# Fitting a Nanobody to a Cupin Surface

The site on this cupin from Bacillaceae poses a problem of mixed chemistry. Glutamates and arginines lie beside alanine, valine and proline, so a binder must cover nonpolar surface without leaving the neighboring charges cut off from both water and polar partners.

Target sequence: MKLLSFQVESGRLITDFGSDFVHQLVTRFEGEAAVSLVHLPPGGTIGMHEARVPQLMIVCCGSAEVCGSNSRFSSVKAGDAAFWTTGERHETISDEGMTALILESPVLKEQDFKL

Starting nanobody (VHH): QVQLQESGGGLVQPGGSLRLSCAASGDISSIRVVGWYRQAPGHQRELVAVKVGERYEAYTESVKGRFTISRDNARKMVYLQMNSLKPEDTAVYYCNAAPTFSFIIDLGAPDYWGQGTQVTVSS

Predicted structure:
Amino acid sequence: MKLLSFQVESGRLITDFGSDFVHQLVTRFEGEAAVSLVHLPPGGTIGMHEARVPQLMIVCCGSAEVCGSNSRFSSVKAGDAAFWTTGERHETISDEGMTALILESPVLKEQDFKL
Amino acid sequence: QVQLQESGGGLVQPGGSLRLSCAASGDISSIRVVGWYRQAPGHQRELVAVKVGERYEAYTESVKGRFTISRDNARKMVYLQMNSLKPEDTAVYYCNAAPTFSFIIDLGAPDYWGQGTQVTVSS
């Protein structure tokens, strides 16, 4: 499991054309993908399972605890993300509830998210 | 309905090779994903290899460069070529087929599984 941050502090301010937003490129790729929203209620879970393809979970609101191959949970909140590789067992638990965007694609690679 | 049957397991020495075969029967037209899983005694079943469509393959780290998954749609066959076999590759190997690679989309839809074939790597 790799933890990522897309917090405002890691973005770039864009002022072109009189703009005033912060841009953060999540990824760029060509290939097949599934993109989903997941809404966990308070006390909700995405149960332990193996990833068939690489997947990126971006927390949109709320918070969760996530784990990967080492079975140690880490906290994630809005603007944070977790990346799991093919075959990696993983689980998500949310005490307060969470909405996340999940990107699943066979073409995603861990190096696409290295700085 | 899809039915899967594995063959080609056996006893092999370290450094040897085996080719596993998986025969599919029934309507495979909706199957996007094929894979091989393995289970050693006292361990959970683990993903070994997955193939999505014609072009995309992925492998668990311990078998990269040694194992190759392939699919022959005309013959309704899935293969796992296993080279440079090690004692830690000893397991029951299972063929798997699914409509999609997405766990989220596939929730509540059953995967198809074979009965397994034993691979034993020992001197």

All structures and binding effects here are predicted by computation, not measured at the bench. Numbering runs sequentially along each chain, not by an antibody scheme.

Initially, the binder's third complementarity-determining region (CDR3) supplies most contacts, with the CDR1 and CDR2 loops and the framework also touching the target. Each round changes the incumbent, the best design so far. Residues belong to the binder unless assigned to the target.

## Round 1

Against the target, the D111G form is predicted to perform on a par with the incumbent. Asp111 in CDR3 forms a salt bridge with target Arg52, whereas glycine makes no lasting contact. The bridge appears dispensable, perhaps because pairing charges barely repays the cost of dehydrating them. The starting design stays.

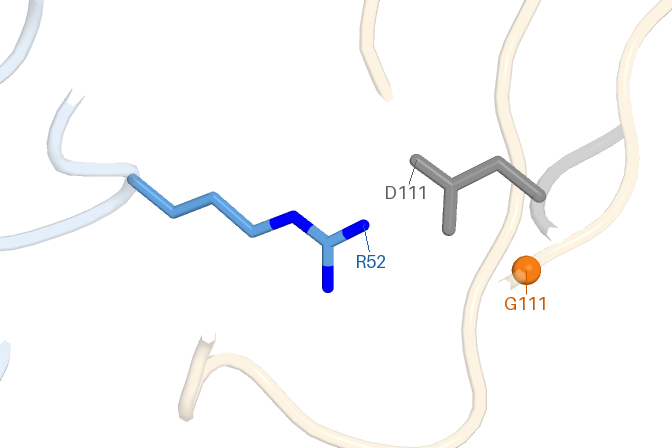
D111G beside target Arg52, with the old side chain gray, the new residue orange and the target blue. These views use one predicted model apiece and draw its polar contacts as dashes; some don't hold up in repeat predictions, and the text doesn't count them.

## Round 2

In the R32S, F101G, I104T variant, predicted binding is weaker than in the incumbent. Originally, Arg32 in CDR1 pairs with target Glu32. In CDR3, Phe101 covers target Glu32, Ala33, Ala34, Val53, Glu104 and Pro106, while Ile104 meets target Ser36 and Ile102. The trimmed variant cannot be placed reliably and is discarded.

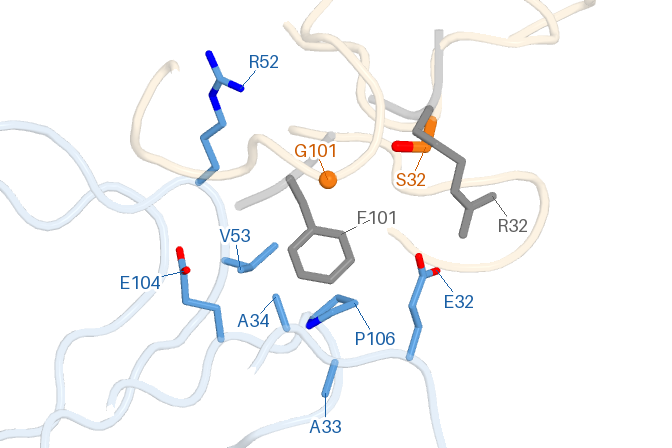
F101G and R32S overlaid on the earlier pose, near target Glu32, Ala34 and Val53.

## Round 3

Modelled affinity after F101K, F103N and I104T stands below the incumbent's. Phe103 originally rests against target His49 and hydrogen-bonds through its backbone to target Glu104. Making this hydrophobic CDR3 stretch polar plausibly removes favorable burial, although the rejected variant's geometry is uncertain.

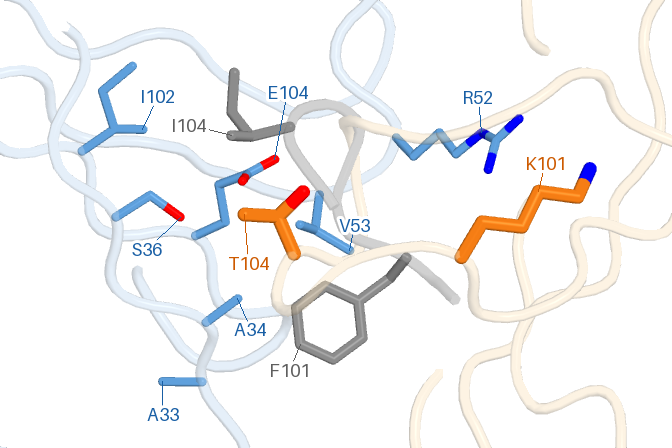
F101K and I104T overlaid on the earlier pose, near target Ser36, Val53 and Ile102.

## Round 4

Introducing F101M and D111P decreases predicted affinity, and neither is kept. Methionine replaces the flat ring with a flexible chain, while proline removes the salt bridge and constrains the backbone. No dependable arrangement emerges, and either change could be responsible.

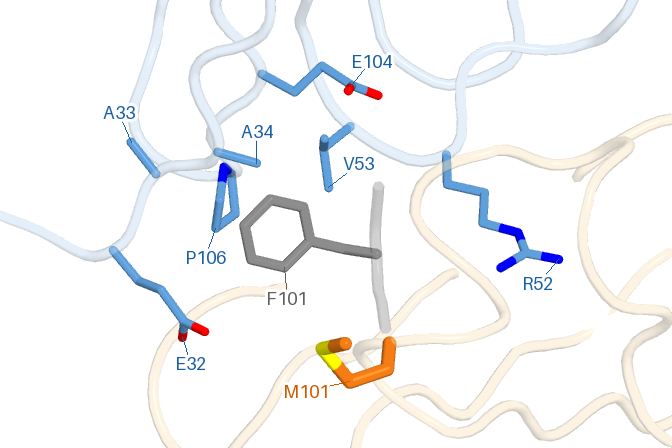
F101M overlaid on the earlier pose, near target Ala33, Ala34 and Val53.

## Round 5

The predicted outcome of D111Y is a loss of binding, so Asp111 stays. Since glycine is tolerated, losing the bridge to target Arg52 is an unlikely explanation. With no trustworthy placement for the variant, the contacts leave this result unexplained.

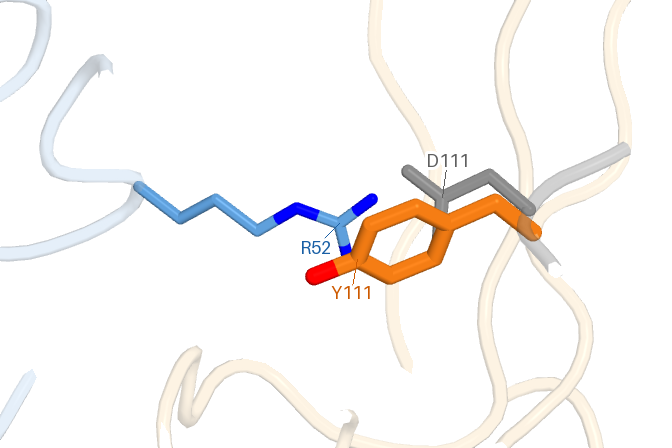
D111Y beside target Arg52.

## Round 6

The T100L, F101I, I104Y form is predicted to perform worse than the incumbent. Thr100 in CDR3 hydrogen-bonds to target Arg52 through its backbone, as leucine could in principle. The replacements offer ample nonpolar surface, suggesting that shape also matters, but the complex is too uncertain to confirm this. None is retained.

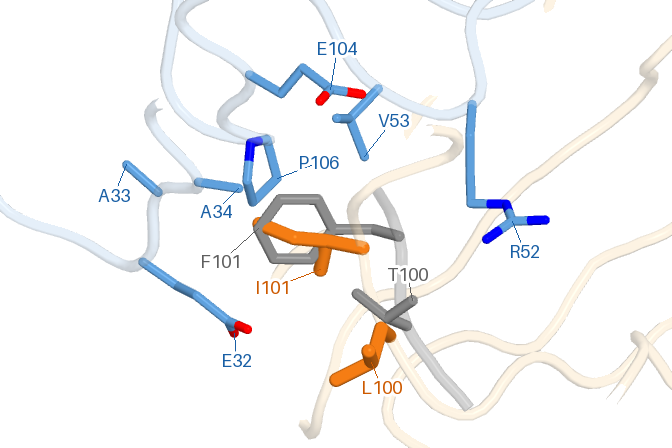
F101I and T100L near target Ala34, Arg52 and Val53.

## Round 7

With Y56K, A98Q and F101M, computed binding is weaker, and the incumbent stands. Tyr56 in CDR2 originally lies against target Pro106 and Val107, and Ala98 in CDR3 grazes target Arg52. The new contacts are unclear. Lysine may suit that nonpolar pair poorly, but the Phe101 ring is also missing.

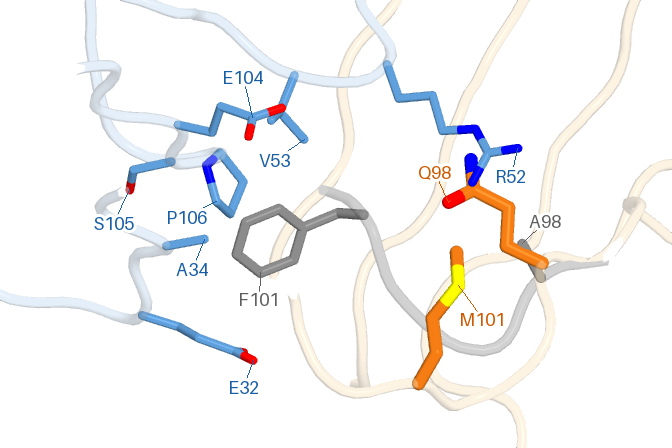
F101M and A98Q overlaid on the earlier pose, near target Arg52, Val53 and Pro106.

## Round 8

Expected affinity after R32N, V33D and T100K falls below the incumbent's. Asparagine cannot keep the salt bridge to target Glu32, aspartate puts charge at a CDR1 position without steady target contact, and lysine could repel target Arg52. These remain possibilities, since the discarded variant has no reliable binding geometry.

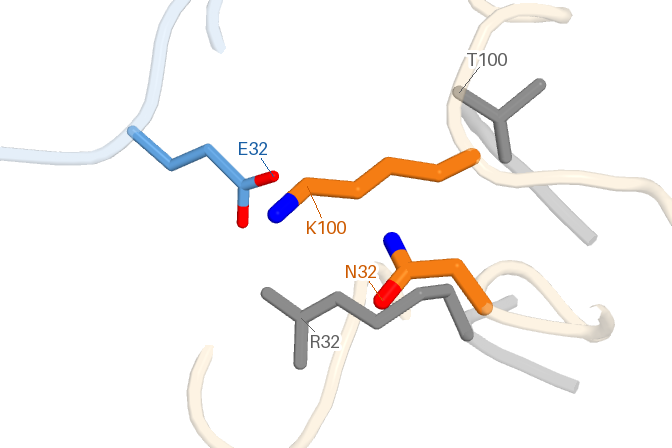
T100K and R32N, shown with target Glu32.

## Round 9

Introducing I105L leaves predicted affinity essentially unchanged. Both isomers merely brush target Ala34 from CDR3, so moving the side-chain branch probably alters little. The starting design remains the incumbent.

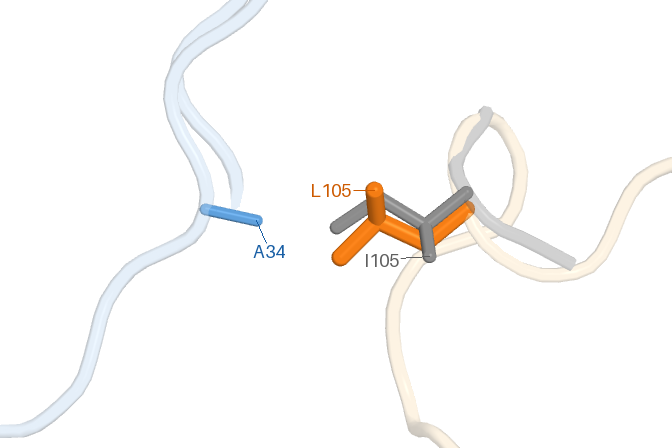
I105L beside target Ala34.

## Round 10

The computed outcome of A58S with L107P is a gain in binding, and both carry forward. In CDR2, Ser58 keeps alanine's packing against target Thr86 and adds a hydrogen bond. Neither residue at 107 holds the target, though proline may stiffen CDR3. Their contributions cannot be separated.

Elsewhere, framework Arg45 gains a backbone hydrogen bond to target Arg89, and Phe103 settles against target Ile102 and Glu104. Ile104 leaves target Ile102, and Asp106 loses its salt bridge to target Arg52.

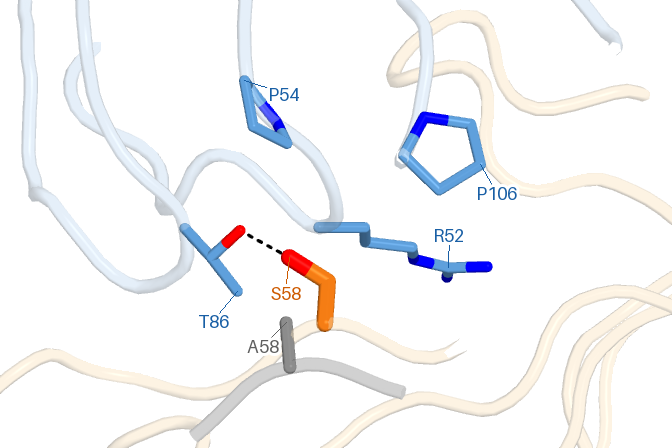
A58S near target Pro54, Thr86 and Pro106.

## Round 11

The F101Q, S102R form is expected to perform worse than the incumbent and is dropped. Glutamine abandons the Phe101 patch, while arginine trades Ser102's hydrogen bond to target Glu104 for a glancing contact with target Arg52. Thr100 and Phe103 lose their backbone hydrogen bonds too, suggesting that CDR3 shifts.

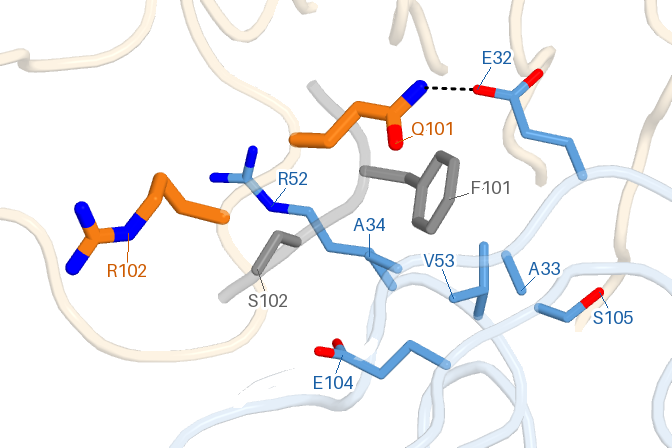
F101Q and S102R near target Arg52, Val53 and Glu104.

## Round 12

In the R32H variant, predicted binding is stronger, making it the new incumbent. Histidine replaces the salt bridge to target Glu32 with a hydrogen bond and packing, and Tyr56 now leans on that glutamate too. This isolated change suggests that a compact polar ring fits here better than a long charged chain.

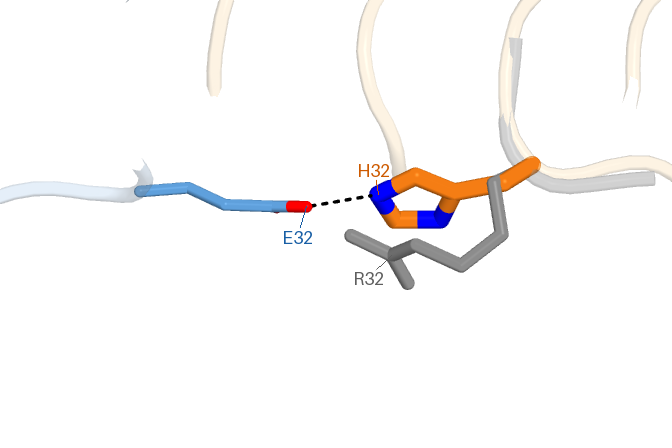
R32H beside target Glu32.

## Round 13

Modelled affinity after S58T, S102N and D111W stands level with the incumbent's. Thr58 keeps the bond to target Thr86 and also reaches target Val53, Pro54 and Pro106. Asn102 bonds to target Ser36 as well as Glu104, and Trp111 swaps the salt bridge for packing against target Arg52. Extra contacts need not bring a net benefit, and none of these changes is adopted.

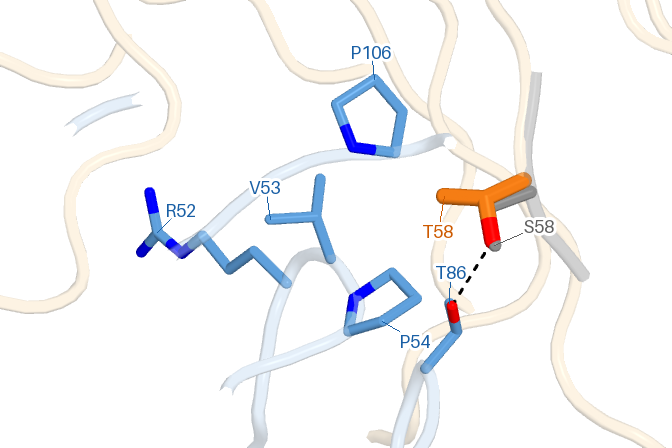
S58T near target Val53, Pro54, Thr86 and Pro106.

## Round 14

Introducing T100F and F101L lowers computed affinity, so the incumbent stays. Phe100 preserves the backbone bond to target Arg52. Leu101 still covers target Ala33, Ala34 and Val53 but misses target Glu32 and Glu104. Reduced coverage is a plausible cause, though bulk at 100 may contribute.

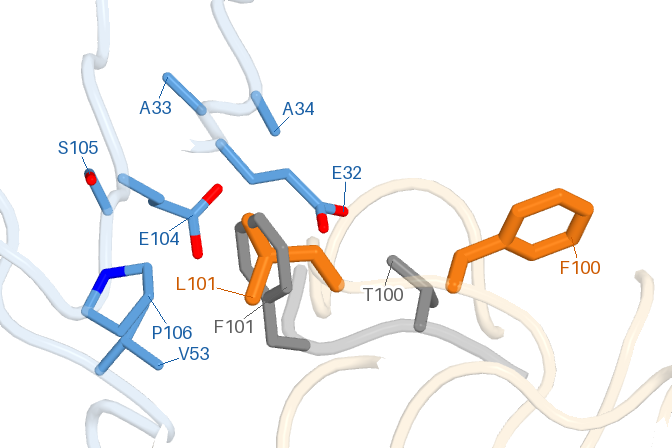
F101L and T100F near target Glu32, Ala34, Val53 and Glu104.

## Round 15

The predicted result of S102D with D111L is a loss of binding, and both are rejected. Asp102 touches target Ala34 instead of hydrogen-bonding to target Glu104, whose like charge probably repels it. Leu111 gives up the salt bridge and only skims target Arg52.

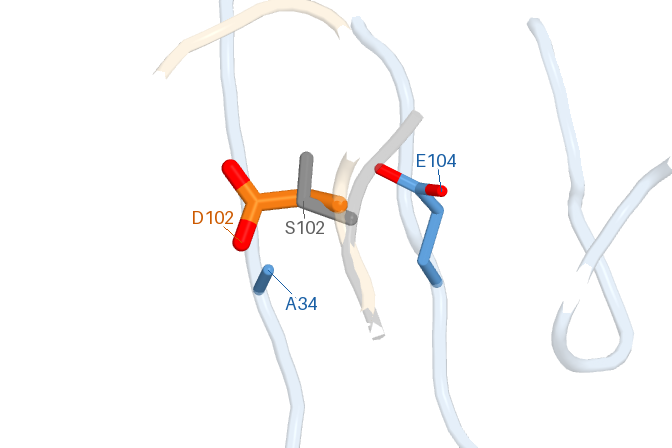
S102D near target Ala34 and Glu104.

## Round 16

The S58A, P110D form is predicted to perform worse than the incumbent and is set aside. Ala58 still touches target Thr86 but loses the hydrogen bond, while CDR3 position 110 has no stable contact before or after. This fits a useful hydroxyl at 58, although aspartate could act indirectly.

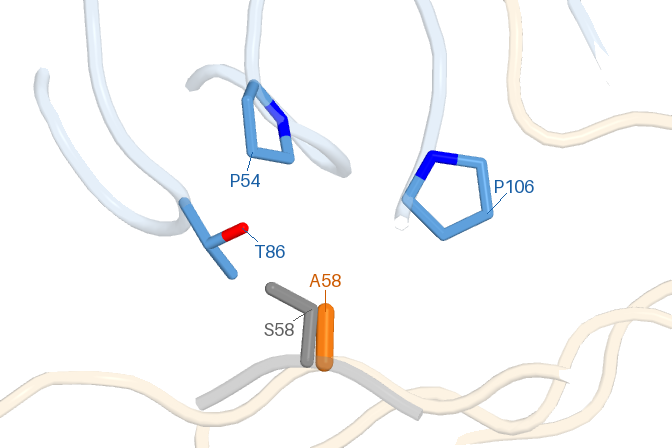
S58A near target Pro54, Thr86 and Pro106.

## Round 17

With F101V, F103P and D111E, modelled binding is weaker, and the incumbent remains. Val101 reaches only target Val53. Pro103 keeps target His49 but loses target Ile46, Ile102 and Glu104, including the backbone hydrogen bond, which proline cannot donate. Glu111 preserves the salt bridge, pointing toward the missing rings as the cause.

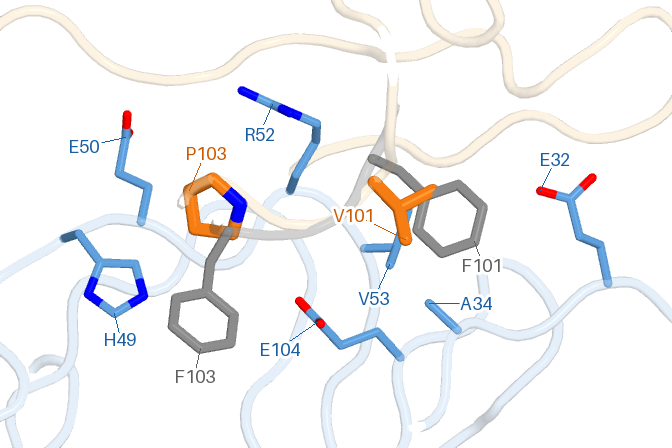
F101V and F103P near target His49, Val53 and Glu104.

## Round 18

Predicted affinity after Y59P, T100S and I104L stands above the incumbent's, and all carry forward. Leu104 reaches target Ile102, whereas Ile104 no longer has a steady partner. Ser100 retains the backbone bond to target Arg52. In CDR2, Pro59 grazes target Thr86 as tyrosine does, and framework Thr60 now rests against that residue. Added packing may explain the gain, but no change is isolated.

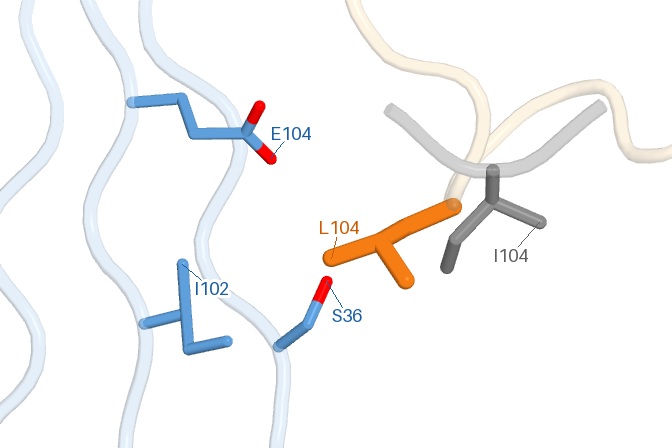
I104L near target Ser36, Ile102 and Glu104.

## Round 19

Introducing V52L, F101D and S102K greatly decreases predicted affinity, and none is kept. Leu52 in CDR2 extends valine's contact with target Pro106 to target Glu32 and Val53. However, Asp101 leaves the patch, Lys102 loses serine's bond to target Glu104, and Ser100 releases target Arg52. Charge at 101 and 102 probably unseats the loop.

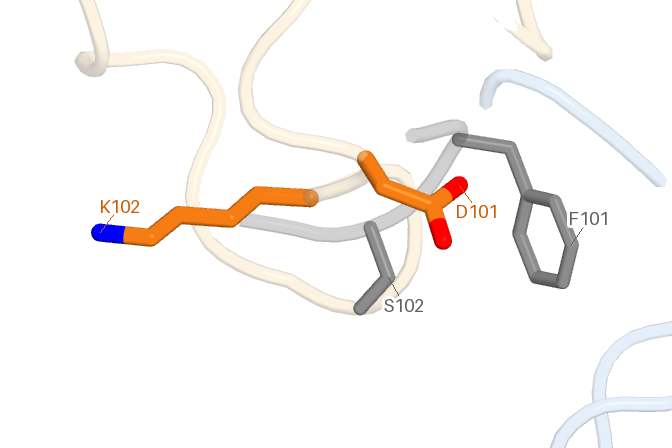
F101D and S102K, with the old binder overlaid on the new pose.

## The resulting design

The best design comes from round 18 and is predicted to bind far better than the start. It carries R32H, A58S, Y59P, T100S, I104L and L107P.

Final sequence: QVQLQESGGGLVQPGGSLRLSCAASGDISSIHVVGWYRQAPGHQRELVAVKVGERYESPTESVKGRFTISRDNARKMVYLQMNSLKPEDTAVYYCNAAPSFSFLIDPGAPDYWGQGTQVTVSS

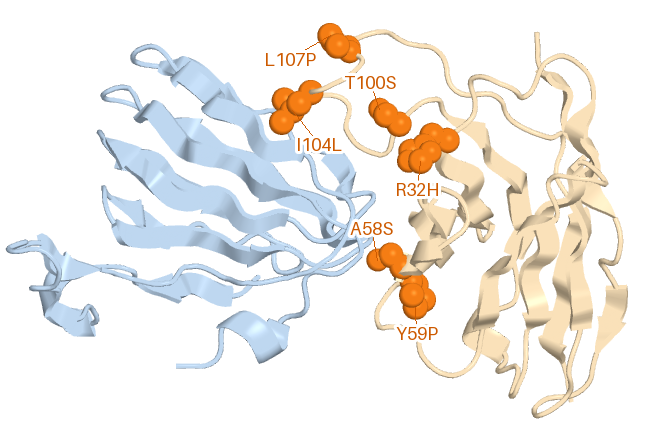
The final complex, with the target pale blue, the binder pale orange and side chains that differ from the start as orange spheres.

## What this target wants

The predictions favor a CDR3 that combines broad nonpolar side chains with neutral hydrogen bonding. Phe101 spans the target's Ala33, Ala34 and Val53 patch, Ser102 bonds to target Glu104, Phe103 meets target His49, and Leu104 meets target Ile102. Position 100 holds target Arg52 through its backbone, so a small side chain suffices.

Around this core, the predictions favor histidine at 32 against target Glu32 and a hydroxyl at 58 for target Thr86, with Tyr56 covering target Pro106 and Val107. Only histidine's benefit is shown by a single change. The Asp111 salt bridge seems optional, though tyrosine there is disfavored.

The changes to avoid appear to be charge at 102 and loss of the rings at 101 and 103. Every variant lacking Phe101 has weaker predicted binding, always alongside other changes, which makes that ring the likeliest anchor of the interface.